# Reading a minibinder's interface with a bacterial GRAM domain

The starting design is a 78-residue minibinder with three helices, modeled against a bacterial GRAM domain-containing protein.

Target: MAKFQLQENETLIGSGMMAYKHKKSPASQPTRGTIYVTNQRVCYYESWSNYVYMDLPLSEVAGYDTNRALFVTFVYIYDKNNTRYAFSGFPAKKLQGWLEQVGVKKLDR

Starting design: NEEDLDEDFEGASDDEKLRSIVRIGVMNISNYLAFKALGLDDDDTGVSEETLEKAYKMQAKIEKILQAIADAILKLLN

The binder's second helix lies across the target's strands and loops, meeting Pro30, Phe74 and Phe90. Its first helix reaches target Lys21 and Arg84, while the following helices and their connecting loop pass target Met17 and Arg32.

The structures here are computed rather than measured, so every effect on binding is a prediction. Each mutant is built from and compared with the reference, the best design up to that point.

## 1. Position 60

Q: What does Ala60→Pro do in the binder's third helix?

A: It is predicted to boost binding. Alanine has no lasting target contact, and proline only grazes target Arg32, too little to explain the gain. Proline restricts the backbone and may subtly reposition the helix. Pro60 enters the reference.

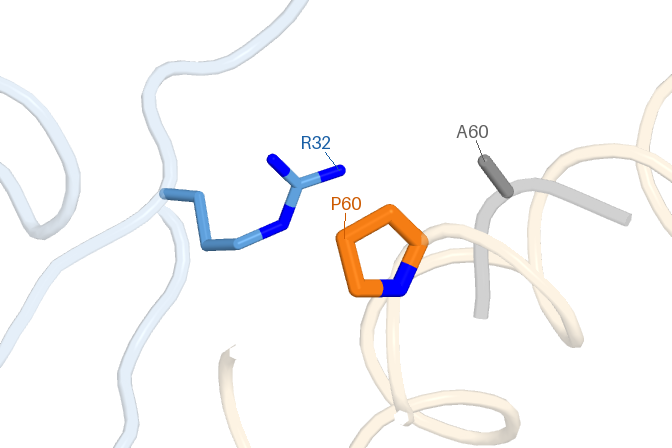
Ala60→Pro beside target Arg32, with the old side chain gray, the new one orange and target residues blue. The close-ups each come from a single predicted structure, whose polar contacts are dashed; the description keeps to bonds found in a majority of the models.

## 2. Positions 9, 23 and 44

Q: How do Phe9→His, Arg23→Gln and Asp44→Gly fare together?

A: Predicted binding is reduced. In the first helix, His9 trades phenylalanine's contact with target Lys21 for backbone hydrogen bonds to target Lys23 and Ser25. Gln23 settles against target Pro30, and the loop backbone at Gly44 bonds to target Met17 instead of Trp98. The whole binder shifts, and no single replacement can be blamed.

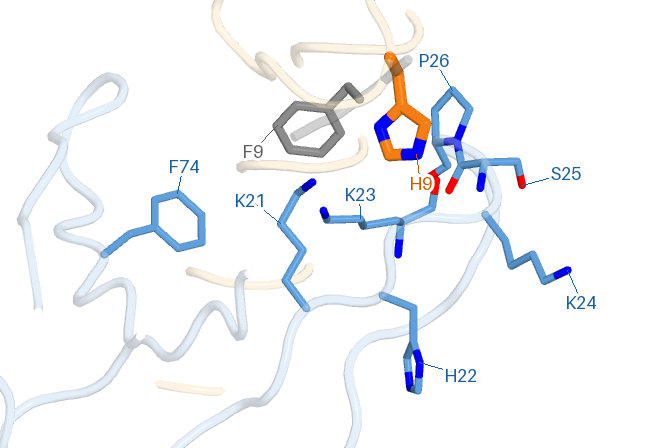
Phe9→His near target Lys21, Lys23, Ser25 and Pro26.

## 3. Position 44

Q: What happens with Asp44→Leu alone?

A: Predicted affinity is lower. The loop residue gives up its backbone hydrogen bond to target Trp98, pairs with the backbone of target Ser15 and rests against Gly16 and Met17. Meanwhile, binder Thr45 loses its own pairing with Ser15, and binder Asn31 and Phe35 leave target Phe90. Those losses may outweigh the new packing.

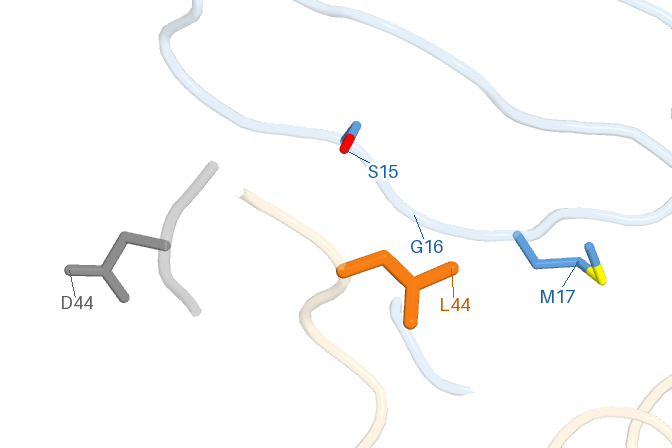
Asp44→Leu by target Ser15, Gly16 and Met17, with the old binder overlaid on the new pose.

## 4. Positions 24, 35 and 44

Q: What if Asp44→Leu comes with Ile24→Phe and Phe35→Met?

A: This mutant is predicted to stabilize the complex. In the second helix, Phe24 keeps isoleucine's contacts with target Lys21, Pro30 and Phe74 and extends to Ala19 and Val72, a largely nonpolar patch suited to a broad ring. Met35 retains target Met17 but not Phe90, and Leu44 sits as it did alone.

Since leucine alone is unfavorable, the gain presumably needs one or both companions. All three are carried forward.

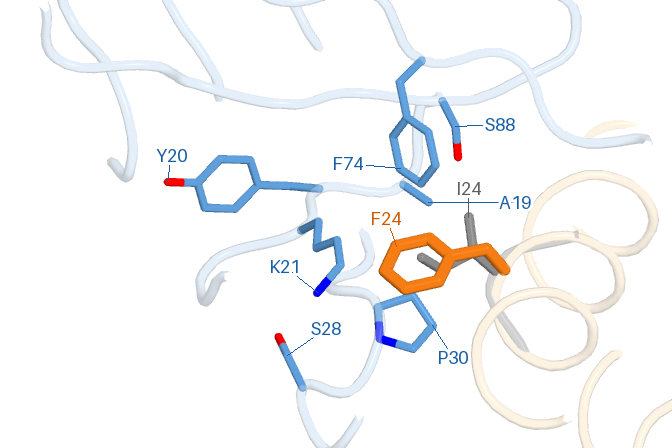
Ile24→Phe among target Ala19, Lys21, Pro30 and Phe74.

## 5. Position 59

Q: What is the effect of Gln59→Ala in the third helix?

A: Predicted binding is improved. Glutamine touches target Met17 and hydrogen-bonds to target Arg32, whereas alanine simply rests against Arg32. Binder Ser30 and Asn31 now hydrogen-bond to that arginine, suggesting that the smaller side chain lets it settle against the second helix. Ala59 joins the reference.

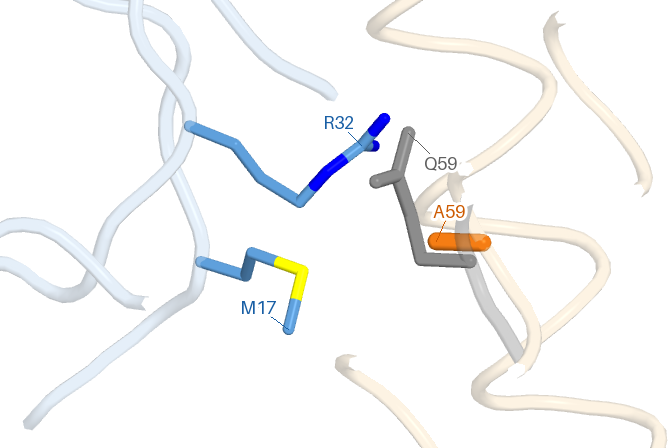
Gln59→Ala next to target Met17 and Arg32.

## 6. Position 59 again

Q: How does Ala59→Ile compare?

A: It is predicted to diminish binding. Isoleucine reaches target Met17 as well as Arg32, but binder Ser30 loses its hydrogen bond to Arg32 and binder Ile29 leaves target Phe90. The branched side chain may crowd this spot, offsetting its added contact.

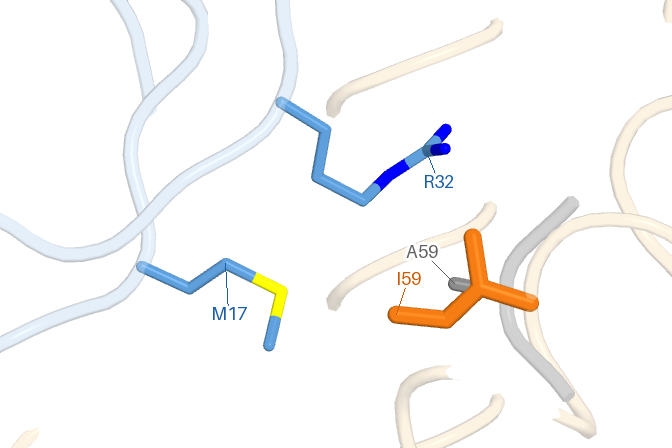
Ala59→Ile with target Met17 and Arg32.

## 7. Positions 9, 31 and 32

Q: What follows from Phe9→Asn, Asn31→Tyr and Tyr32→Trp?

A: Predicted affinity is much lower. Asn9 hydrogen-bonds to target Lys21 where phenylalanine leaned on it. Tyr31 still meets target Met17 and Arg32 but lacks asparagine's hydrogen bond to the arginine, while Trp32 stays on target Phe90. Enlarging adjacent residues in the second helix may spoil the fit, though the three effects cannot be separated.

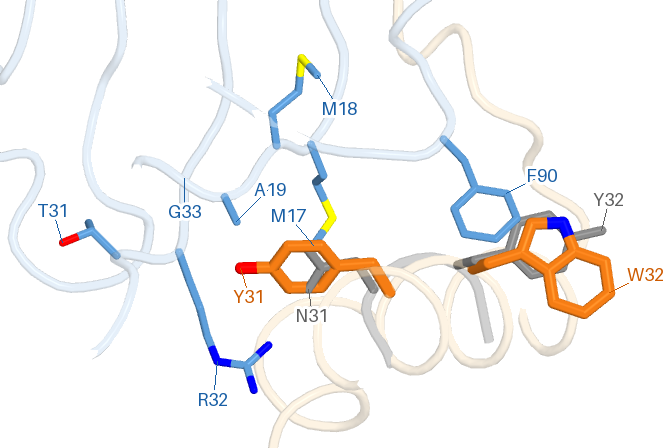
Asn31→Tyr and Tyr32→Trp near target Met17, Arg32 and Phe90.

## 8. Position 3

Q: Does Glu3→Asp matter at the start of the first helix?

A: Predicted binding is essentially unchanged. Neither residue holds a persistent contact with the target, and the shorter side chain keeps the same charge. The reference retains Glu3.

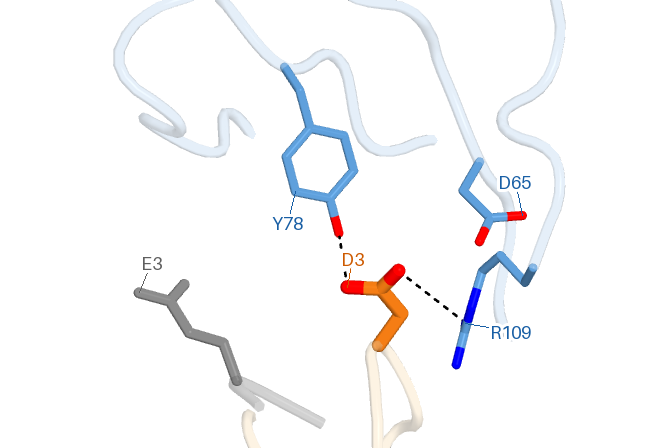
Glu3→Asp with target Asp65, Tyr78 and Arg109, the old binder overlaid on the new pose.

## 9. Positions 18, 24 and 32

Q: What do Leu18→Phe, Phe24→Leu and Tyr32→Met do to the second helix?

A: Predicted affinity stays about level. Phe18 turns a glancing contact with target Leu70 into a fuller one. Leu24 keeps target Pro30 and Phe74, exchanging Ala19 and Lys21 for Val72 and Ser88, and Met32 remains on target Phe90. These surfaces may accept several hydrophobic shapes, or gains and losses may cancel. None of the three is kept.

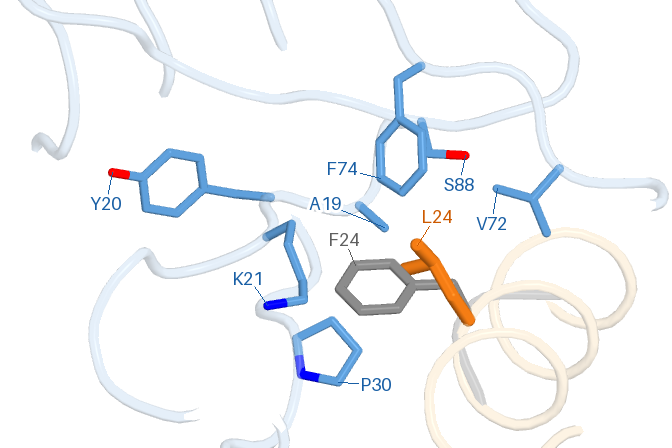
Phe24→Leu amid target Pro30, Val72, Phe74 and Ser88.

## 10. Positions 9, 42 and 60

Q: How does the binder respond to Phe9→Lys, Asp42→Glu and Pro60→Val?

A: Predicted binding hardly moves. Lys9 loses the contact with target Lys21, and binder Asp8 lets go of target Tyr76 and Arg84. In the loop, Glu42 meets target Phe90, Pro91 and Lys94 just as aspartate does, while Val60 only brushes target Arg32. The contacts do not show why the losses cost so little. The reference stands.

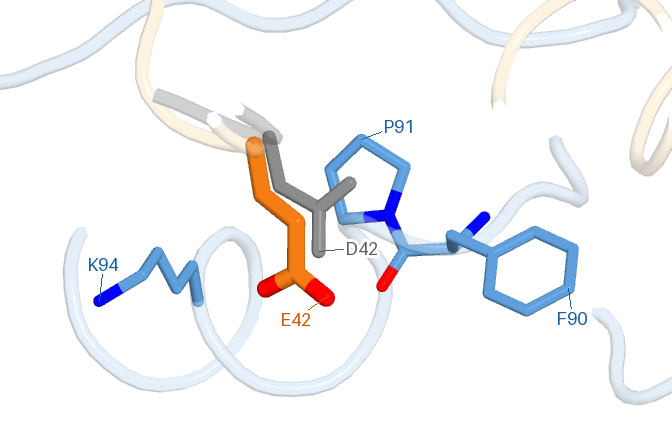
Asp42→Glu beside target Phe90, Pro91 and Lys94.

## 11. Positions 3, 32 and 60

Q: What comes of combining Glu3→Asp, Tyr32→His and Pro60→Ala?

A: The combination is predicted to boost binding. Asp3 remains without a steady partner, His32 puts a smaller ring on target Phe90, and Ala60 eases away from target Arg32. Elsewhere, binder Glu7 gains a salt bridge to target Lys23, and binder Phe24 adds target Tyr20 and Val72.

Asp3 is neutral alone, making the other two likelier contributors, but neither is isolated here. All three enter the reference, so the earlier proline is evidently dispensable in this setting.

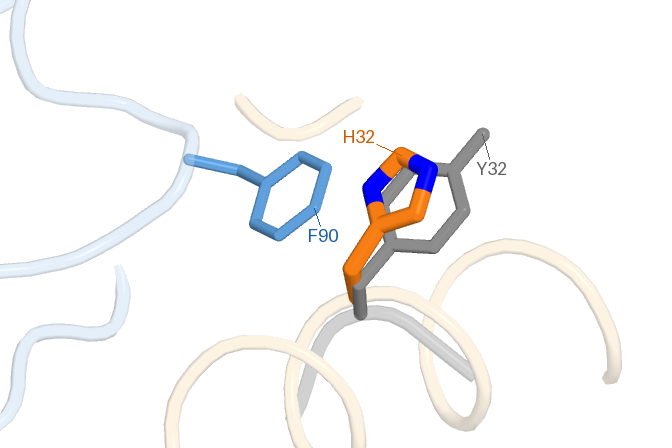
Tyr32→His against target Phe90.

## 12. Position 27

Q: What does Met27→Phe change in the middle of the second helix?

A: Predicted binding is about the same. Both side chains lie against target Ala19, Pro30, Thr31 and Arg32, so the ring seems to do the job methionine already does. Met27 stays.

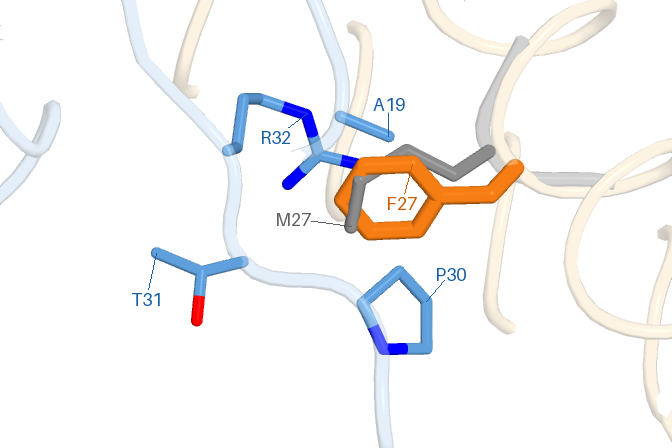
Met27→Phe against target Ala19, Pro30, Thr31 and Arg32.

## 13. Positions 9, 42 and 55

Q: Where do Phe9→Asp, Asp42→Val and Ala55→Val lead?

A: Predicted affinity is little changed. Asp9 forms a salt bridge with target Lys21, Val42 adds target Lys94 to the contacts with Phe90 and Pro91, and Val55 sits more fully against target Met17. However, binder Asp8 loses hydrogen bonds to target Lys21 and Tyr76, which may cancel the gains. The mutant is set aside.

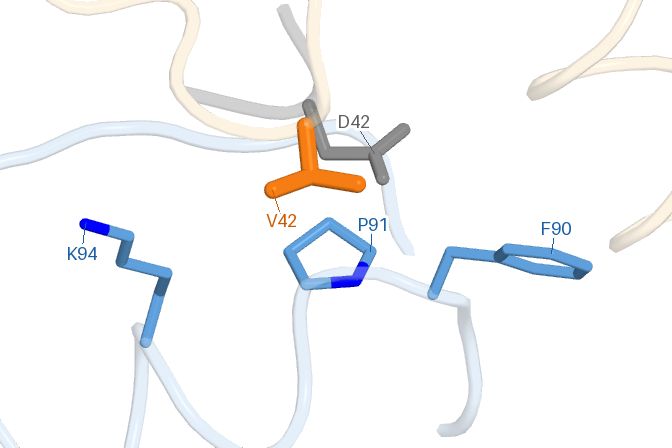
Asp42→Val near target Phe90, Pro91 and Lys94.

## 14. Positions 5, 9 and 63

Q: What about Leu5→Ile, Phe9→Tyr and Glu63→Ala?

A: Predicted binding is roughly unchanged. Ile5 loses leucine's contact with target Ala69, Tyr9 moves from target Lys21 to Pro26, and Ala63 cannot keep glutamate's salt bridge to target Arg32. A new salt bridge from binder Asp8 to target Lys21 may partly compensate. The reference is retained.

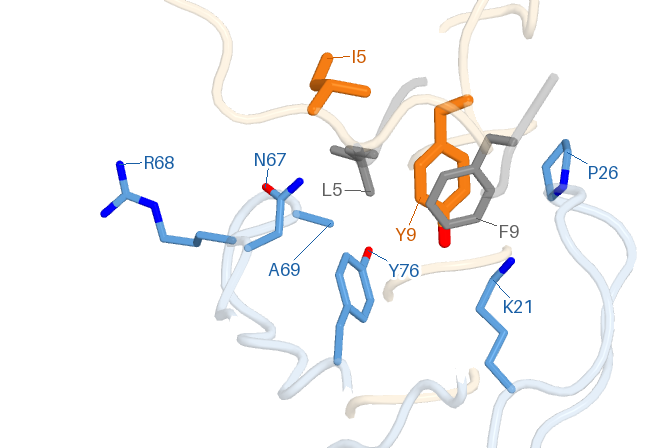
Phe9→Tyr and Leu5→Ile near target Lys21, Pro26 and Ala69.

## 15. Position 53

Q: Does Glu53→Asp make a difference in the third helix?

A: No real change in binding is predicted. Both acids form a salt bridge with target Lys3, whose flexible side chain can probably accommodate either length. Glu53 remains.

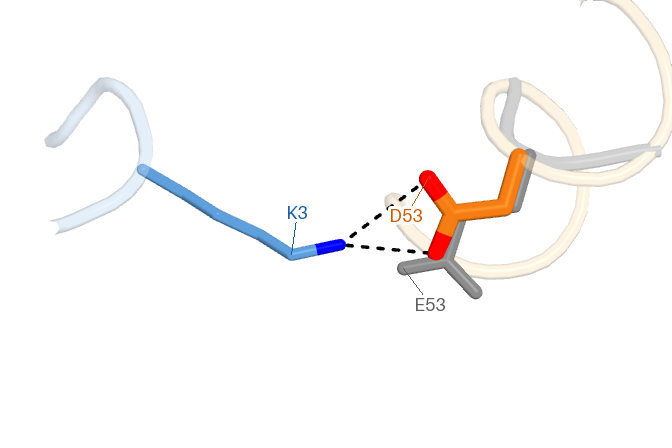
Glu53→Asp with target Lys3.

## 16. Leucine at position 59

Q: How does Ala59→Leu fare?

A: It is predicted to destabilize the complex. Leucine touches target Met17 and Arg32, but alanine's backbone hydrogen bond to Arg32 disappears. Glutamine, isoleucine and leucine all reach Met17 and all fare worse than alanine, which points to limited room here. Ala59 stays.

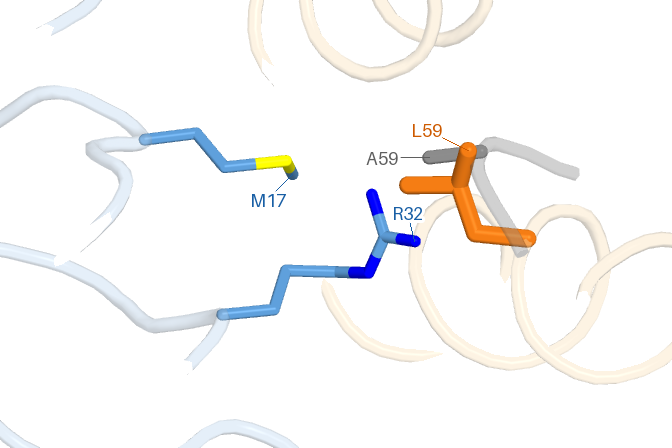
Ala59→Leu beside target Met17 and Arg32.

## The resulting design

Mutant 11 is the best overall, with far higher predicted affinity than the start and a confidently modeled interface. It carries Glu3→Asp, Ile24→Phe, Tyr32→His, Phe35→Met, Asp44→Leu and Gln59→Ala, with position 60 back to alanine.

Final design: NEDDLDEDFEGASDDEKLRSIVRFGVMNISNHLAMKALGLDDDLTGVSEETLEKAYKMAAKIEKILQAIADAILKLLN

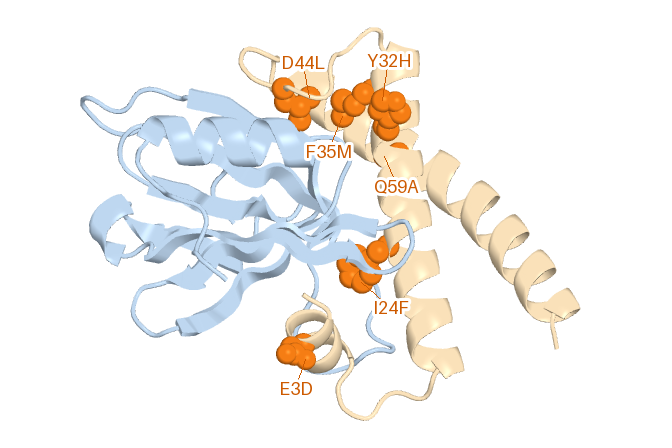
The final complex, with the target pale blue, the binder pale orange and side chains that differ from the start as orange spheres.

## What this target wants

The predictions favor a hydrophobic face on the binder's second helix. Ile21, Phe24 and Met27 cover the target surface spanning Val72, Phe74, Pro30 and Ala19. Phenylalanine serves equally well at 27, and leucine is tolerated at 24 in combination. Binder Asn28 hydrogen-bonds to target Ser88, and His32 rests on target Phe90.

Around target Arg32, the models prefer a small residue at binder position 59, with Asn31 nearby as a hydrogen-bond partner. At the edges, binder Glu7, Asp8, Asp41, Glu49 and Glu53 meet the target's lysines and Arg84, although such salt bridges often come and go with little predicted effect. Binder Leu44 pairs with the target strand at Ser15, but is favored only alongside the replacements at 24 and 35.

The predictions argue against larger side chains at 59, against Leu44 alone and, most strongly, against the combination of Asn9, Tyr31 and Trp32.